Comparing variants of a minibinder against a shark cystatin-like protein

Our target is a cystatin-like protein from sharks (Selachii): MCTCRVLAVVLAAVCAQTCESPKPSMMGGVERVSVDHPEVLKAAQFAVAEYNKASNDMFASKIVRIVSAQQQAVAGMKYIFEVELGRTQCKQSEVHDLETCDFAATPQKTFCNFVVLSVPWRGQMSLTKTTCRPSNN

Our starting minibinder is: SLSESEQERHKMEARMMMMKMEPLYGKLVKQGATNEQKVRAFLQHMGGKPEAEPMVRQMLRRFQETDREVDEVVRRNGGSSSAAAQAAQQQQ

Predicted complex (target, then binder):
Amino acid sequence: MCTCRVLAVVLAAVCAQTCESPKPSMMGGVERVSVDHPEVLKAAQFAVAEYNKASNDMFASKIVRIVSAQQQAVAGMKYIFEVELGRTQCKQSEVHDLETCDFAATPQKTFCNFVVLSVPWRGQMSLTKTTCRPSNN
Amino acid sequence: SLSESEQERHKMEARMMMMKMEPLYGKLVKQGATNEQKVRAFLQHMGGKPEAEPMVRQMLRRFQETDREVDEVVRRNGGSSSAAAQAAQQQQ
């Protein structure tokens, strides 16, 4: 790894030609990310599972759509989601595979912001923030 | 488009570097290393160039922030021991 930007004040001509330094945004900036990446989708599904566990709703909700996904490298990964959830026909006590659950005929929809903290070297994946409001549909 | 592809490569390289440093960070925490000892160990691992120190300190801040956040999450999940908290409050 090259860090020539620190030396640019002293040896600018030499370092500028031979080195690329890590950019600050790559060291912890928030960036958009595709849910096509398995790790991102896994984190979104984890968030919904944790949401259901904390819910007093008899029925499980599942993702209608992921509106946006962002990630932040933090010696691990922090994922920031905007998702719309819809109530399914499956009771939480009876659901085995949420993907097989049909939405209710007129599902109650909820818009949620989730933050998931994934830190594999601590063995930790946690839903650290949940903010939800009813959707107008 | 080449600029976007190069940016993605650099982001991946930065993430991989953070992953490489995880075992060293964990070891230093277990040893009770001071912040300056951690800085020196990270610098040595990265080839000992003093110009890397600002990046090393930024990396260490990320590790320390994440470590504290995990500790807080663990404390919250294991913090169902309300009897101990009530006893402490009653003694005041």

Every structure and every change in binding here is computed, not measured.

Adding D67L to the binder should make binding weaker. The binder's D67, on helix 3, rests against the target's W121 and forms a salt bridge with its R122. Leucine has a similar shape but no charge to offer the arginine, which may be the problem, although the variant yields no reliable bound structure to check. We keep the starting design.

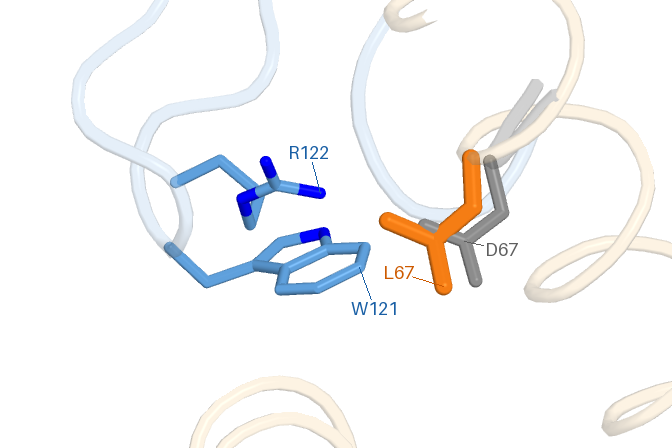
D67L beside the target's W121 and R122, with the old side chain in gray, the new one in orange and target residues in blue. These views use one predicted model apiece and draw its polar contacts as dashes; some don't hold up in repeat predictions, and the text doesn't count them.

From what the model says, T66V likely enhances binding, and by a lot. Threonine hydrogen-bonds to the backbone of the target's V74 and touches its A75 and V119. Valine trades the hydroxyl for a methyl and nestles among all three, plus the target's L117 and W121, so this patch seems to prefer a nonpolar group. The binder shifts, losing a little contact elsewhere, while its D67 gains a hydrogen bond to the target's W121 and its E22 and A87 reach the target's P120 and T130, respectively. This variant becomes the running best.

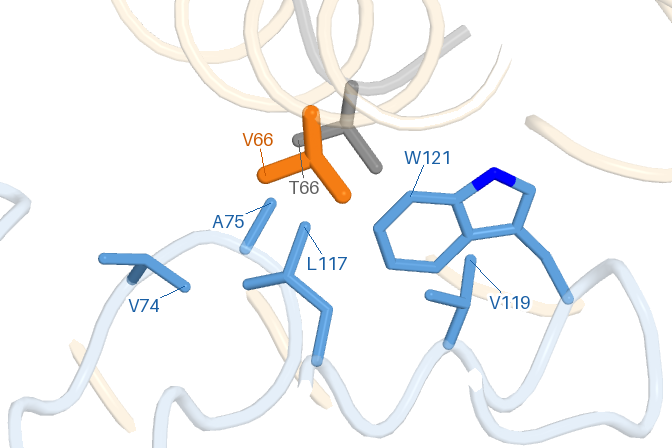
T66V among the target's V74, A75, L117, V119 and W121.

With E22K/D71P/Q91H in place, the target is predicted to be engaged far worse than by the running best. Beforehand, the binder's E22 lies on the target's P120 and W121, its D71 pairs with the target's R122, and its Q91 meets the target's C132. Afterward, the placement is uncertain. A reversed charge and a proline within a helix are both suspects, but we cannot separate the edits.

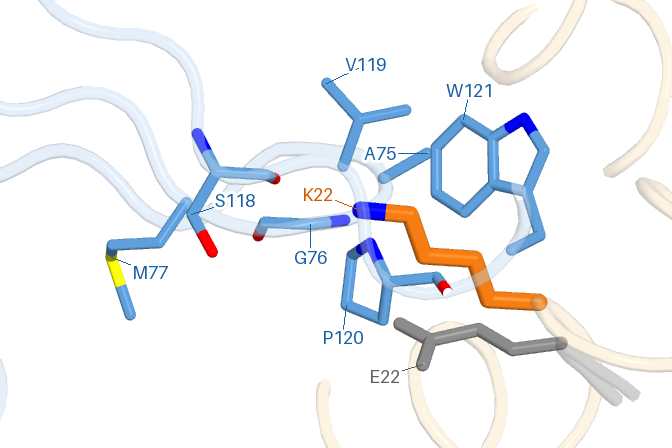
E22K, laid onto the earlier pose, near the target's P120 and W121.

Under E69D, the predicted affinity moves downward. The binder's glutamate forms a salt bridge with the target's K78 and leans on its L117. Aspartate keeps the charge but is one carbon shorter, and in the shifted complex it loses the bridge and only grazes L117. Reach probably matters here, and E69 stays.

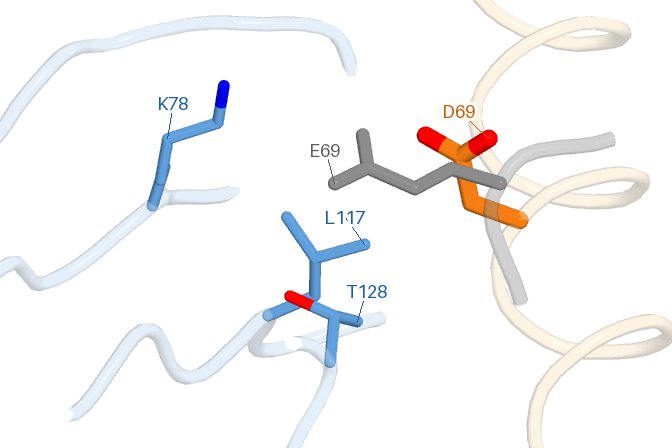
E69D with the target's K78, L117 and T128.

Set D67E against the running best, and the computed advantage goes heavily to the running best. Glutamate still pairs with the target's R122 and touches its W121, but the hydrogen bond to that tryptophan disappears. The binder also moves, gaining contacts through its V70 while letting go of the target's P120 and T130. Apparently position 67 needs the geometry of aspartate as well as its charge.

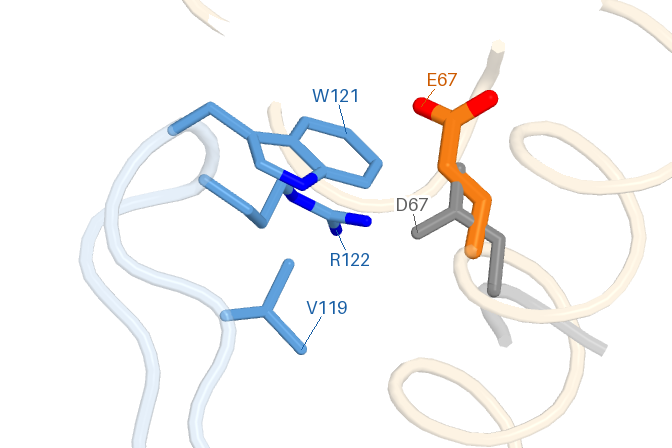
D67E with the target's V119, W121 and R122.

For E22T, the affinity forecast is a steep decline from the running best. The binder's E22, on helix 1, spans the target's P120 and W121. Threonine reaches only the tryptophan, and the binder's A87 slips off the target's T130. A short, branched side chain seems unable to cover the same surface.

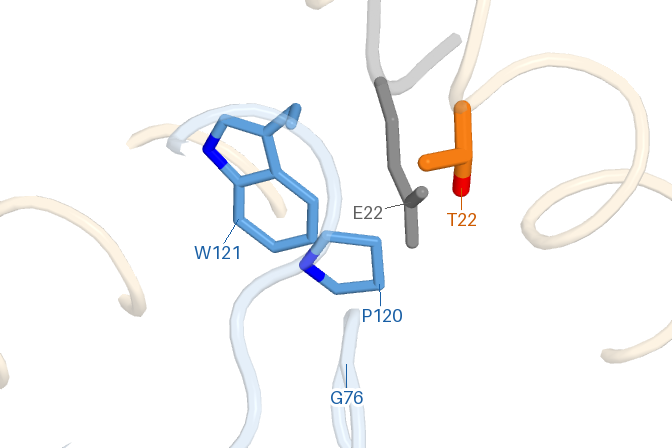
E22T near the target's G76, P120 and W121.

Putting E22D into the binder should make binding much weaker. The negative charge survives, yet no dependable structure emerges to show what becomes of the contacts with the target's P120 and W121. Together with the threonine result, this suggests that the length of glutamate matters, and we keep E22.

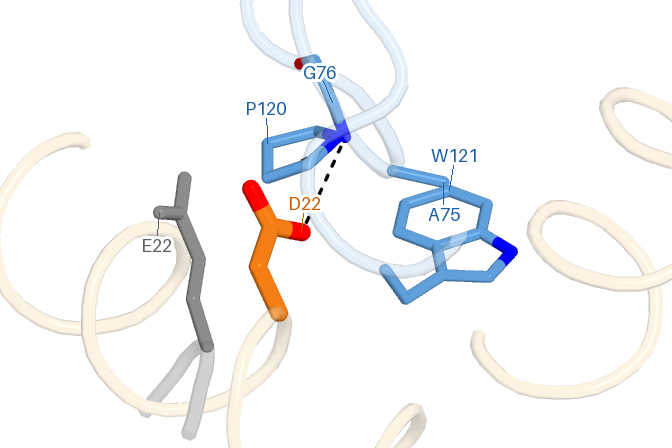
E22D near the target's A75, G76, P120 and W121.

According to the model, A33L/F63L/V66T likely diminishes binding sharply. The binder's loop position 33 has no lasting contact either way, and its L63 touches the target's A75 and W121 as phenylalanine does. Its T66 hydrogen-bonds to the backbone of the target's A75, while contacts with the target's V74, P120 and T130 vanish. Undoing T66V plausibly explains some of the loss, though the other edits may contribute.

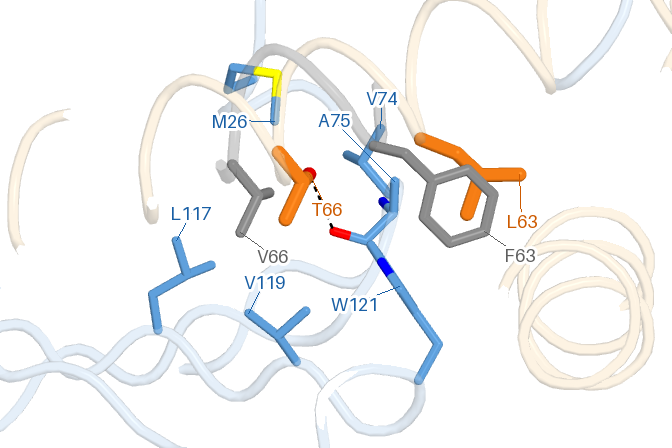
V66T and F63L with the target's M26, V74, A75, L117, V119 and W121.

With Y25M/G26F/F63V, we expect the target to be held far less well than by the running best. The binder's Y25 and F63 both lie against the target's W121, with F63 also on its A75, and the binder's G26 just brushes that tryptophan. The variant cannot be placed with confidence. Removing two rings and adding one where there was no side chain may spoil the fit around W121.

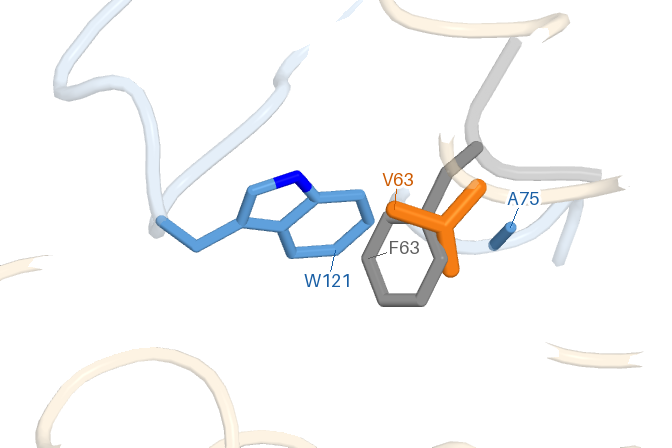
F63V beside the target's A75 and W121.

Under E22D/R62I/S82N, the modelled affinity falls a long way. In the running best, E22 meets the target's P120 and W121, R62 meets the target's M26, and the binder's S82 has no steady partner. We get no trustworthy new contacts. Since E22D is very costly alone, it could account for the result, and we learn little about its companions.

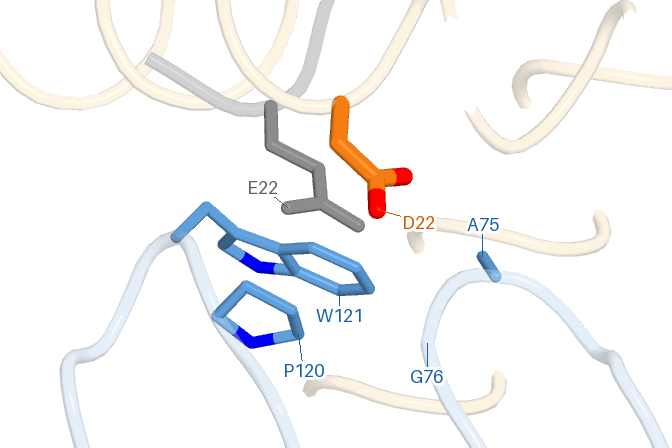
E22D with the target's A75, G76, P120 and W121.

Compare G26M/F63L/E69Y with the running best, and predicted binding strongly favors the running best. These edits add bulk beside the target's W121, remove a ring from its A75 and W121, and take away the acid that pairs with its K78. Any of them might hurt, and without a credible complex we cannot say which.

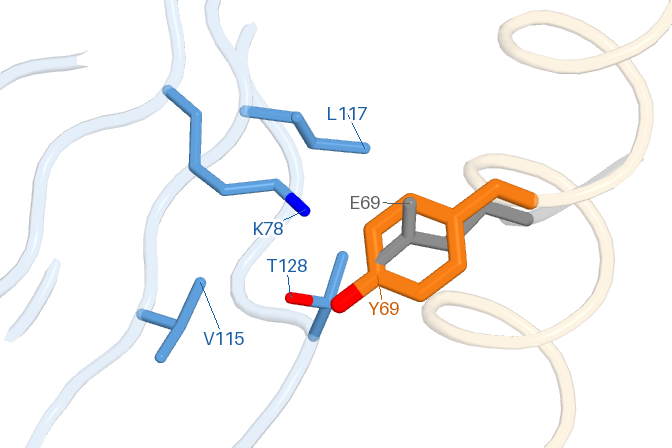
E69Y, laid onto the earlier pose, with the target's K78, V115, L117 and T128.

The affinity prediction for P54N is no real departure from the running best. Neither proline nor asparagine makes a steady contact with the target, which fits that result. The binder shifts and its A87 leaves the target's T130, hinting that this contact counts for little. We go on with T66V alone.

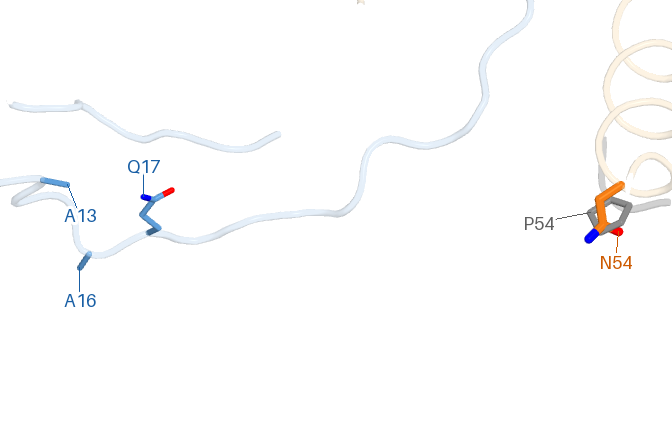
P54N with the target's A13, A16 and Q17.

Adding V74D to the binder should make binding tighter. The binder's valine has no stable contact, whereas aspartate just reaches the target's R122 and Q124. Another negative charge near the arginine may help, but such faint contacts do not fully explain the gain. As the binder resettles, its V66 leaves the target's V74, and its E69 exchanges the bridge to the target's K78 for contact with the target's T128. We carry T66V/V74D forward.

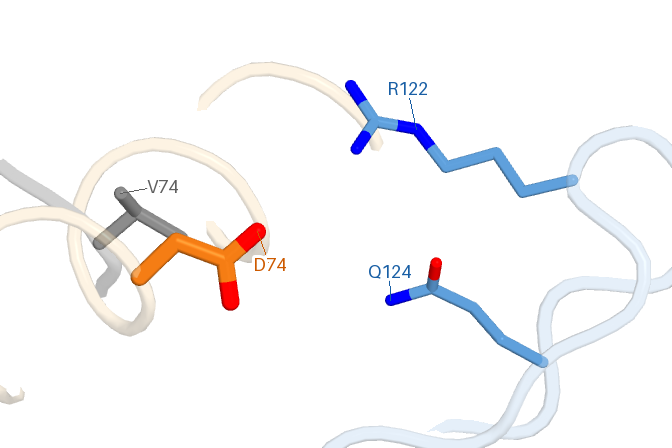
V74D near the target's R122 and Q124.

By the model's account, D67H/E69D/D71S likely weakens binding severely. The binder's D67 and D71 both form salt bridges with the target's R122, and both acids are removed. Its E69, which lies on the target's L117 and T128, is shortened too. No convincing complex results, but the loss agrees with the single edits at 67 and 69.

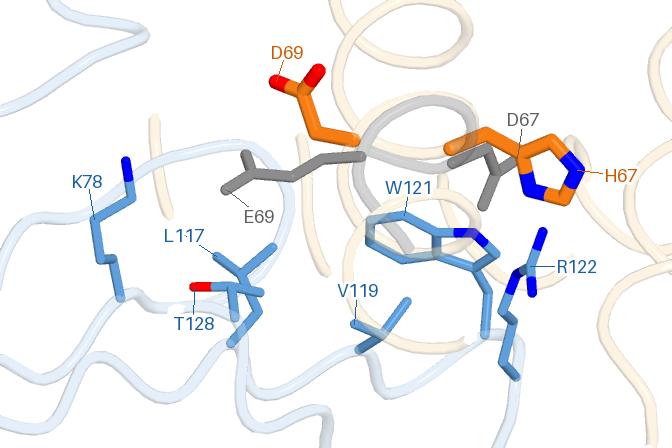
D67H and E69D, laid onto the earlier pose, with the target's K78, L117, W121 and R122.

With Q58M/R62M/V73A in place, the target should be engaged better than by the running best. The binder's position 58 stays on the target's M26, and its position 73 on the target's T128. Where the binder's R62 only skims the target's M27 and A75, methionine settles against M27. The binder's K11 and A14 also reach that residue, and K11 meets the target's G28. Flexible, nonpolar side chains plausibly suit this loop's methionines, though no single edit can take the credit. All three join the running best.

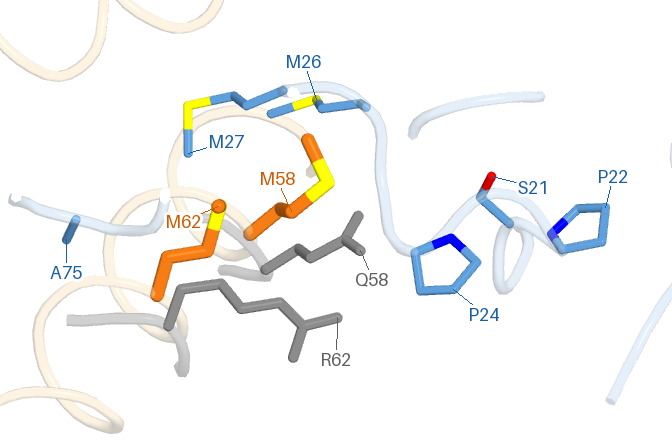
R62M and Q58M near the target's P24, M26, M27 and A75.

Under V66L, the expected affinity drops steeply. Valine touches the target's V74, A75, V119 and W121. Leucine picks up the target's L117 but loses A75 and V119, and the binder's K11 and M18 come away from the target's M27. Leucine is nonpolar too, so its size or branching is the likely difficulty, and V66 stays.

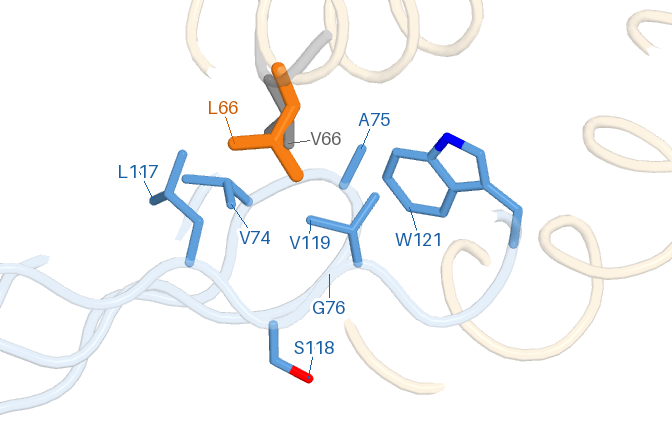
V66L among the target's V74, A75, L117, V119 and W121.

The best design overall, predicted to bind far better than the start, carries Q58M/R62M/T66V/V73A/V74D: SLSESEQERHKMEARMMMMKMEPLYGKLVKQGATNEQKVRAFLQHMGGKPEAEPMVRMMLRMFQEVDREVDEADRRNGGSSSAAAQAAQQQQ

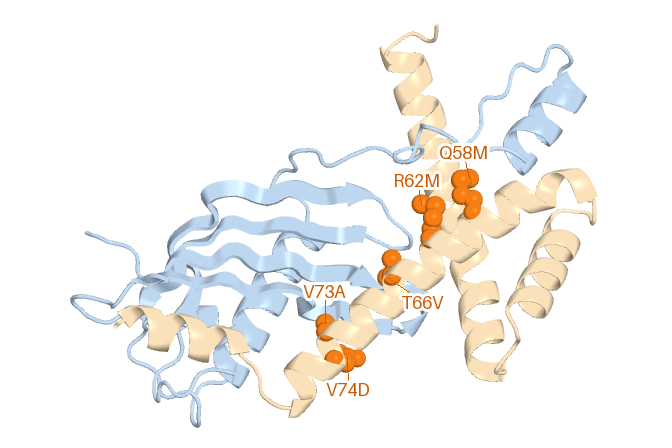
The final complex, with the target in pale blue, the binder in pale orange and side chains that differ from the start as orange spheres.

So what does this target want? The predictions favor a close fit around its W121 and the neighboring nonpolar patch. On the binder, that means a small, nonpolar valine at 66, a long glutamate at 22, and an aspartate at 67 that engages both W121 and R122 of the target. Aromatic rings at binder positions 25 and 63 also look worth keeping, although they are only ever changed alongside other edits.

Around that center, the predictions favor acids at binder positions 71 and 74 near the target's R122, and a glutamate at 69 reaching its L117 and K78, though that salt bridge appears dispensable. Methionines at 58 and 62, facing the target's M26 and M27, are favored as a set with alanine at 73. What they discourage is stripping away the acids around the target's R122, and assuming that a similar side chain will do: E22D, V66L, D67E and E69D each preserve the chemistry, alter the size by a single carbon, and lower predicted binding.